# A minibinder for a DUF2750 domain-containing protein

Our target is a DUF2750 domain-containing protein from Aeromonadaceae.

Target sequence: MLLEILGLKFLTSNIREMIMTYPLSPEEFQTTLAQDAEQRYHHFLQQAVLHNEVWILKDDEGCVSLSTDDEECIPVWPHPDYAKAWAGNDFAACEPYAVPLKTWLDRWVKGMSEDGVAVAVFPLADADGVVEDPATMADDLLRKMAKLNRKK

Starting binder: MTPFERFEAEARAEASRMENESLASQIARALKRVRMLRDEAGISDEEALRFAQLAVESLLAGRGRPKLKLSEEVERRYQEAKRARRGRRIPIPQ

This is the structural model for those sequences.
């Protein structure tokens, strides 16, 4: 019976609960951590477009920011495991949070641009990320999206 | 409002109406830095106005953000203020 879809509904519910996001192997994690800031920037663009998500770090007070290259920045990552590794003990009370790529492009870019907040892309505990203005990174994301759409 | 604060408000308002969002973002970021120099590192309102005008002029001319001539004391205070602001929270856009 199609209404034994309770099993299907249970399955989709379990998938939804297990999927914080796409899987990241320990090998890929370590390989990406060894990349320099420019390599991590391009890796971020590719993964954010592929999986339709931008990861930030937040708590009840809001989105974590940092100061680098003479500006206030919001750090972003392609996967929550990287955000957790960056957070360490200093931000242990914070949680990774997935911003859908459409929401990032439609709301965060405008808000950050108006507030003079830059993006710090894929920082590590001991290495800064590329610092870019939100609109420039948005253009880079849109170009990557257009490239993927041409393959359809 | 001080002359710097008036200039800042007008420049931010103009930036918010710009079609070029990257330029608008760069102007807002430059103004935020100058505000922090005044509020946290001790430059005067007059110097803040001069720095803000220089930065906006340079950006509008396509020359990027200018290097500001800061005393060693101002630079030290600015770096200290930046370190103290690490980990601040920004409201999440709705």

Every structure and binding effect here is inferred by computation, and none is measured.

## Helix 2 and the binder's strand

We begin with the starting design as our reference. On the matter of A28G, predicted binding suffers badly. Binder A28, in helix 2, only grazes target S113, E114 and G116, yet with glycine no reliable bound structure emerges. So little contact hardly explains the loss; perhaps glycine's flexibility destabilizes the helix. We keep alanine.

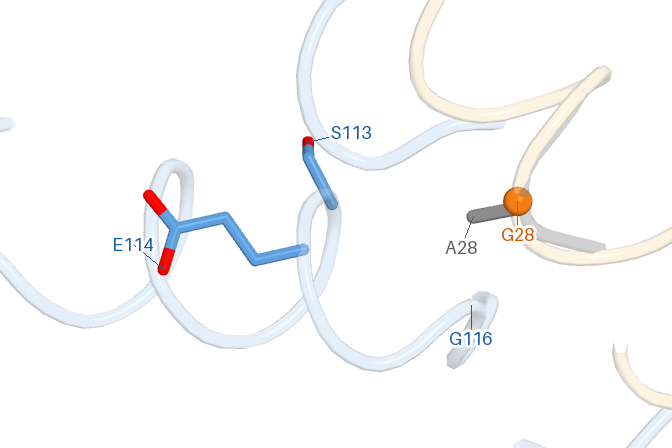
A28G, with the old residue in gray, the new in orange, and target S113, E114 and G116 in blue. In every panel, a dashed line is a polar contact in that particular model; only those that persist from model to model count as bonds in the text.

What is modeled in round two is K32E, and it appears to impair binding severely. Binder K32, also in helix 2, forms a salt bridge with target E72 and a hydrogen bond to the backbone of target D115. The variant cannot be placed with confidence, plausibly because glutamate repels E72 and cannot donate that bond. Lysine stays.

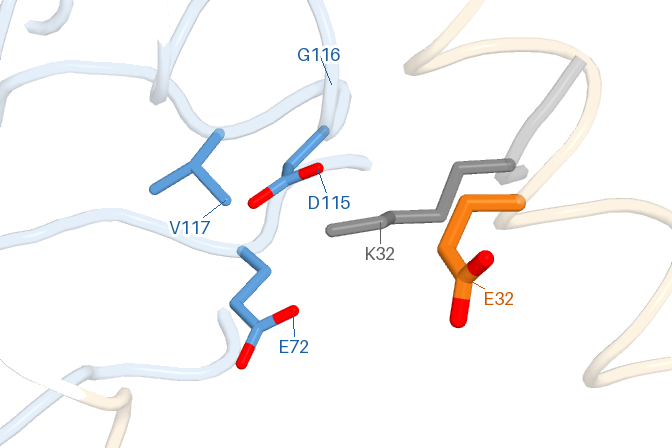
K32E beside target E72, D115, G116 and V117.

Next we flag G87L: predicted to be far looser than the reference. Binder G87 sits in the strand, hydrogen-bonded backbone to backbone with target S65. Leucine gives no dependable complex and is dropped. The pairing may need glycine's small size or its unusual backbone angles.

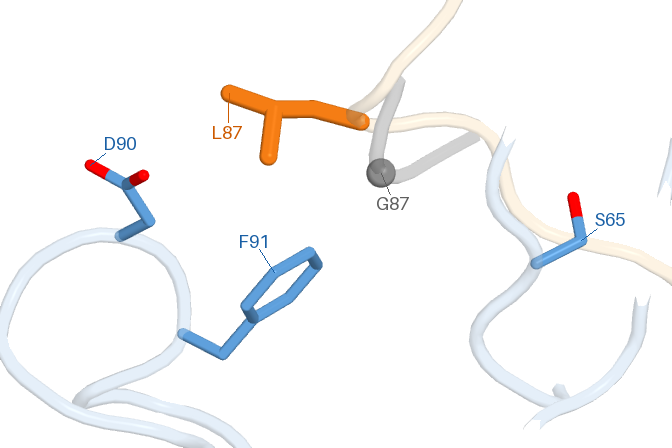
G87L with target S65, D90 and F91.

## Around the target's acidic loops and W108

In round four, Q79R weakens predicted binding. Binder Q79, in helix 4, just brushes target D70. Arginine would seem a natural partner for that acid, but the variant has no convincing bound arrangement, and the contacts don't tell us why. The reference stands.

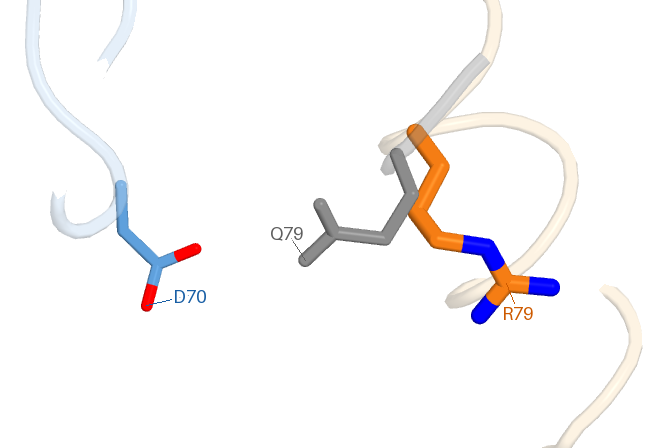
Q79R near target D70.

As for S25A/P93F, computed binding suffers. Binder S25, in helix 2, rests against target S113, while binder P93, in the tail loop, lies on target W108. With both changed, the binder's placement becomes uncertain. This round cannot apportion the blame, and we set the pair aside.

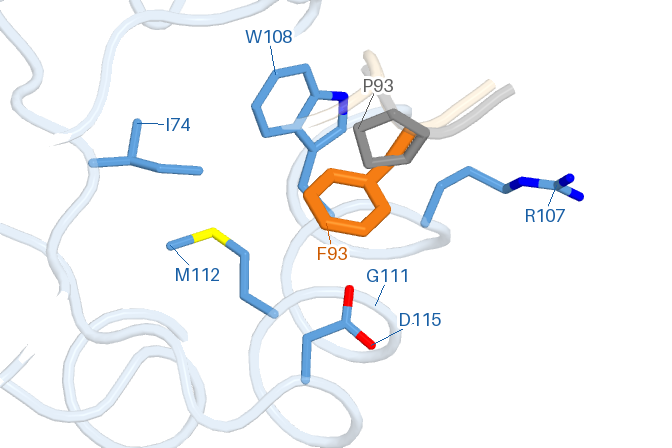
P93F among target R107, W108, G111 and M112.

Round six models R89A, which appears to impair binding greatly. From the strand, binder R89 lies along target D59, E61, G62 and V64 and makes a salt bridge with D59. Alanine yields no trustworthy complex, presumably because it lacks both the reach and the positive charge that suit this acidic patch. We keep arginine.

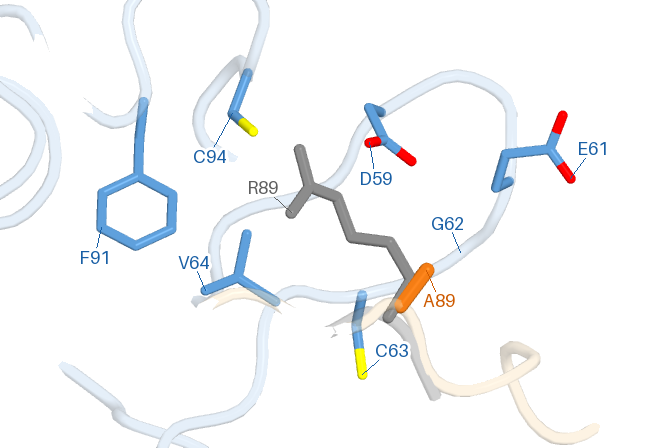
R89A with target D59, E61, G62 and V64.

Now we flag K32S: probably looser than the reference, by prediction. Serine is neutral and likely too short to replace the binder lysine's links to target E72 and D115, and again the bound structure is unresolved. The penalty is milder than with glutamate, suggesting that losing lysine hurts and reversing its charge hurts more. K32 remains.

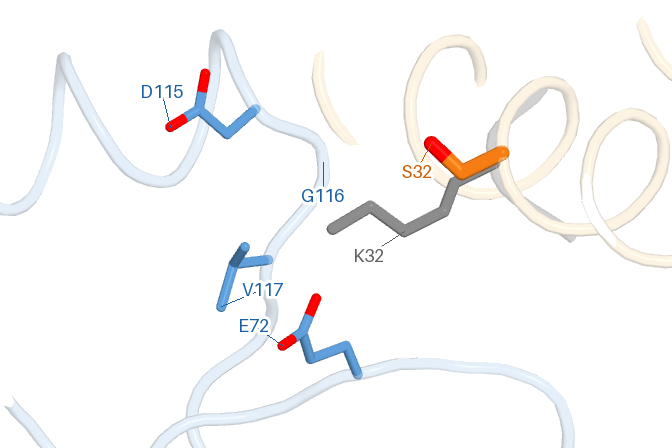
K32S beside target E72, D115, G116 and V117.

In round eight, I92L/P93F improves predicted binding. In the binder's tail, L92 keeps isoleucine's contacts with target K58, G62, C63 and W108 and adds Y97. Where proline met only target W108, F93 also covers G111 and M112, and its backbone hydrogen-bonds to W108. Binder Q94 gains a hydrogen bond to target Y97 as well.

Phenylalanine offers a broad nonpolar face and the backbone NH that proline lacks, which may suit this greasy patch. We cannot credit either substitution alone from this round, and both enter the new reference.

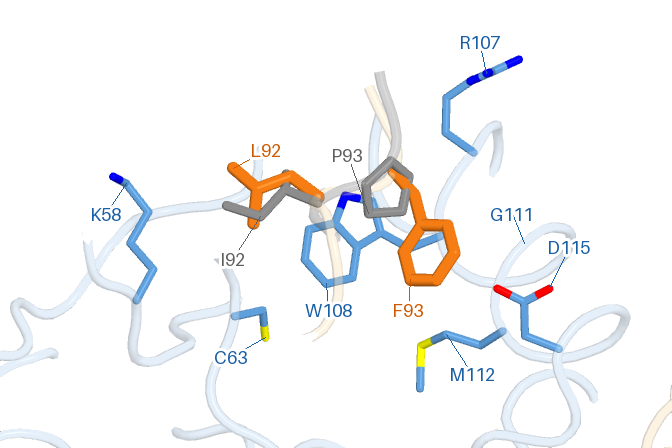
I92L/P93F among target K58, C63, W108, G111 and M112.

## The faces of helices 2 and 4

On the matter of A28F, predicted binding is essentially unaffected. The ring settles against target S113 and E114, which alanine only skimmed. Elsewhere, binder S25 picks up packing with target D133, and binder R86 with target L66. Extra contact need not pay, perhaps here because the ring meets a polar surface. We stay with alanine.

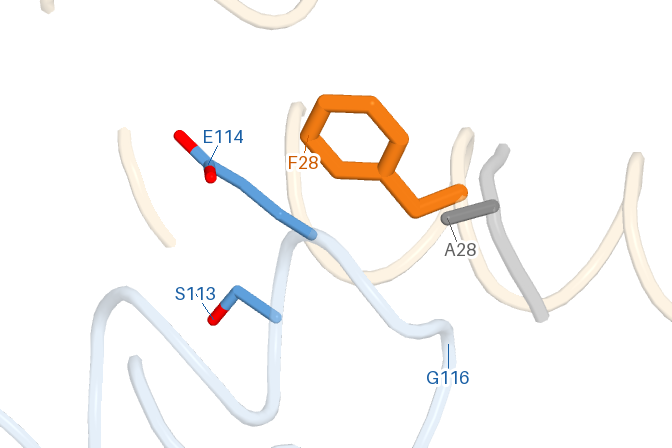
A28F beside target S113, E114 and G116.

What is modeled in round ten is Q79E, and it appears to enhance binding. Binder Q79 has no persistent target contact in this reference, and glutamate puts a negative charge near target D69, which should be unfavorable. The contacts don't explain the gain. An effect within the binder might account for both this and the arginine result, but that is conjecture. E79 is carried forward.

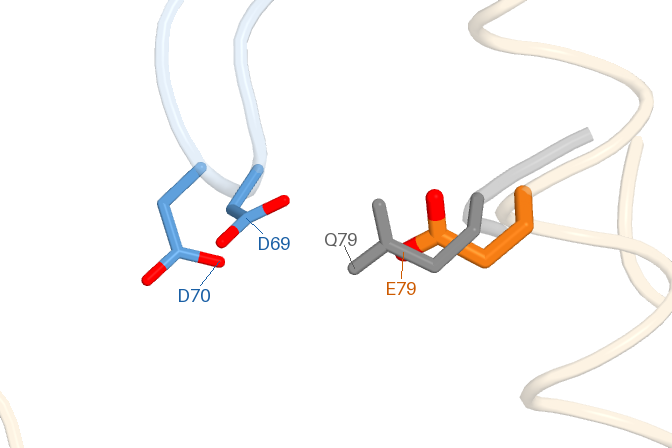
Q79E near target D69 and D70.

We flag S25Y next: predicted to be far tighter than the reference. The binder's serine touches target S113 and hydrogen-bonds to D133. Tyrosine spreads across target S113, G116, V117, A118, D133 and P134 and hydrogen-bonds to E71. The likely advantage is a ring that covers a partly nonpolar surface while its hydroxyl finds an acidic partner.

Other contacts shift too. Binder S16 now meets target E114. Binder R29 leaves target A118 and D133 to lie against E71, and binder R65 moves its salt bridge from target E71 to D70. Y25 joins the reference.

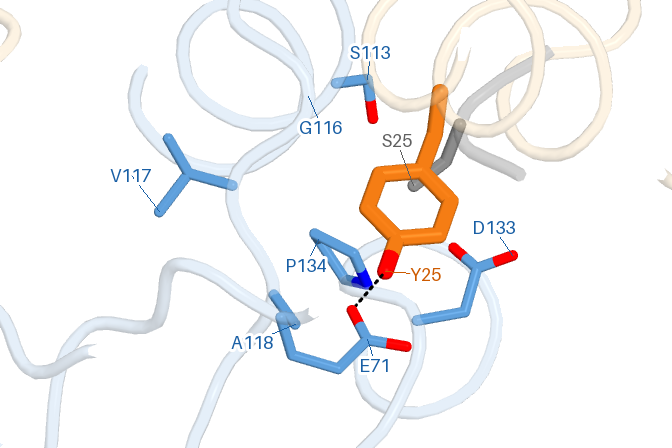
S25Y with target E71, S113, G116, V117, A118, D133 and P134.

## The tail, the strand and their neighbors

In round twelve, F93P weakens predicted binding. Restoring the binder's proline keeps contact with target W108 but gives up the backbone hydrogen bond and the packing with G111 and M112. Binder L92 also loses target G62 and Y97, although binder I90 gains target E72. This reversal isolates position 93, so phenylalanine itself appears to help in this background, and we retain it.

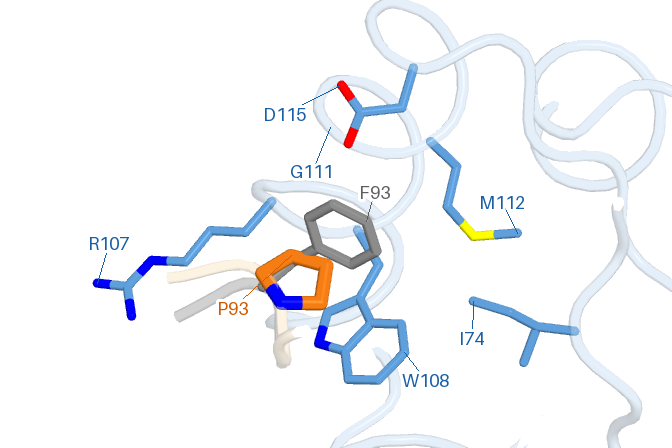
F93P among target R107, W108, G111 and M112.

With R86M, computed binding is about the same. Binder R86, in the loop before the strand, lightly touches target S65, L66 and S67. Methionine nestles against L66, a reasonable nonpolar match that apparently adds little. The reference keeps arginine.

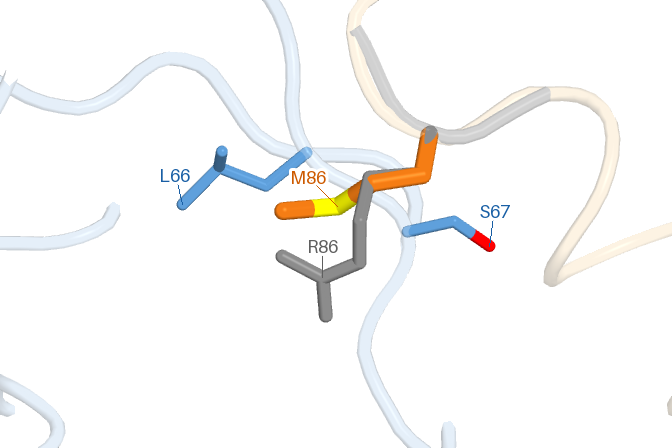
R86M beside target L66 and S67.

Round fourteen models G87I/R88I, which appears to impair binding sharply. Binder I87 reaches target F91 but loses glycine's backbone bond to target S65. Binder I88 still pairs with the S65 backbone, but loses a further hydrogen bond there and trades arginine's salt bridge to target E72 for simple packing.

New hydrogen bonds, from binder Y78 to target D70 and binder R86 to target S67, evidently don't compensate. Disturbed strand pairing would fit G87L too, but either substitution could contribute, and neither is kept.

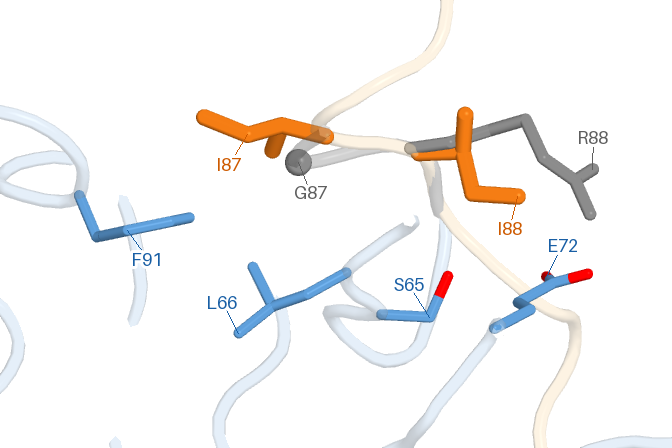
G87I/R88I with target S65, L66, E72 and F91.

Then we flag R89E: expected to be far looser than the reference. The binder arginine that bridges to target D59 becomes an acid, and no credible complex results. Repulsion from target D59 and E61 is plausible, though alanine also fares badly, so losing arginine may be enough. R89 stays.

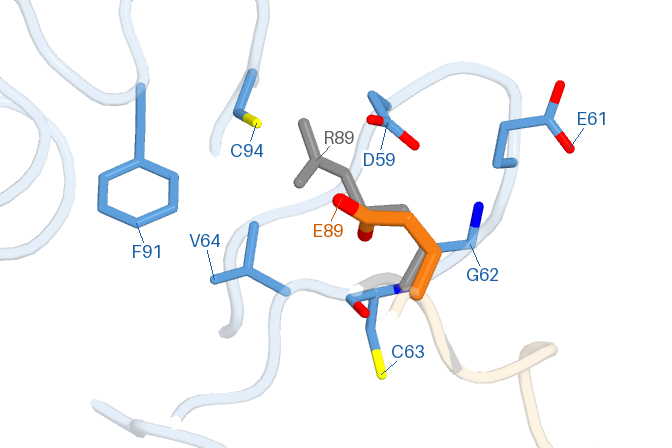
R89E with target D59, E61, G62 and V64.

In round sixteen, K82Q has little or no effect on predicted binding. Binder K82, in helix 4, leans on target D69, hydrogen-bonds to its backbone and forms a salt bridge with D70. Glutamine instead hydrogen-bonds to target S67. Meanwhile binder Y78 gains packing and a hydrogen bond with target D70, and binder R88 loses its bridge to target E72. These exchanges may roughly cancel, and we keep lysine.

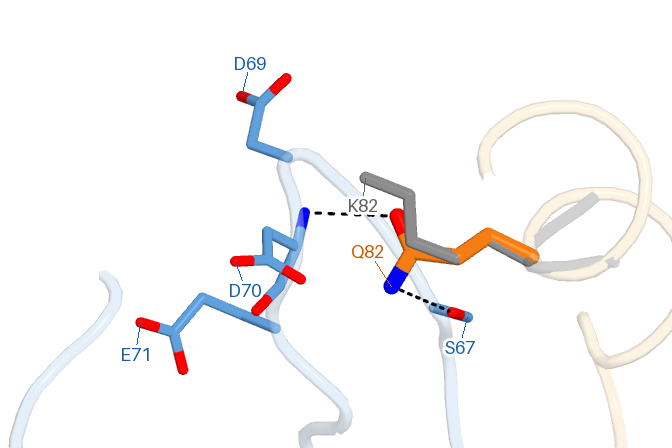
K82Q near target S67, D69, D70 and E71.

## The whole interface

The best design carries S25Y/Q79E/I92L/P93F. It is predicted to bind far better than the start, with a confidently modeled interface.

Final binder: MTPFERFEAEARAEASRMENESLAYQIARALKRVRMLRDEAGISDEEALRFAQLAVESLLAGRGRPKLKLSEEVERRYEEAKRARRGRRIPLFQ

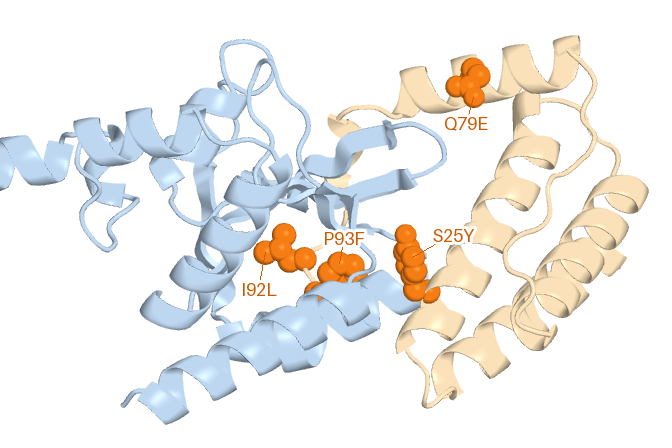
The final complex, with the target in pale blue, the binder in pale orange, and side chains changed from the start as orange spheres.

So what does this target want? The predictions favor aromatic side chains at binder positions 25 and 93: tyrosine over target G116 to A118, with its hydroxyl reaching E71, and phenylalanine against target W108 and M112. Binder I90 and L92 add nonpolar packing, though leucine's own benefit is untested.

They also favor long, positive side chains at binder positions 32 and 89, facing target E72 and D59 respectively, and glycine at 87, where the strands pair. Glutamate is preferred at 79 for reasons unclear, so a nearby target acid does not always call for a positive partner. Binder positions 82 and 86 tolerate the neutral replacements tried.

In the binder, the predictions argue against removing or reversing the charge at 32 or 89, adding bulk at 87, and placing glycine at 28, arginine at 79 or proline at 93.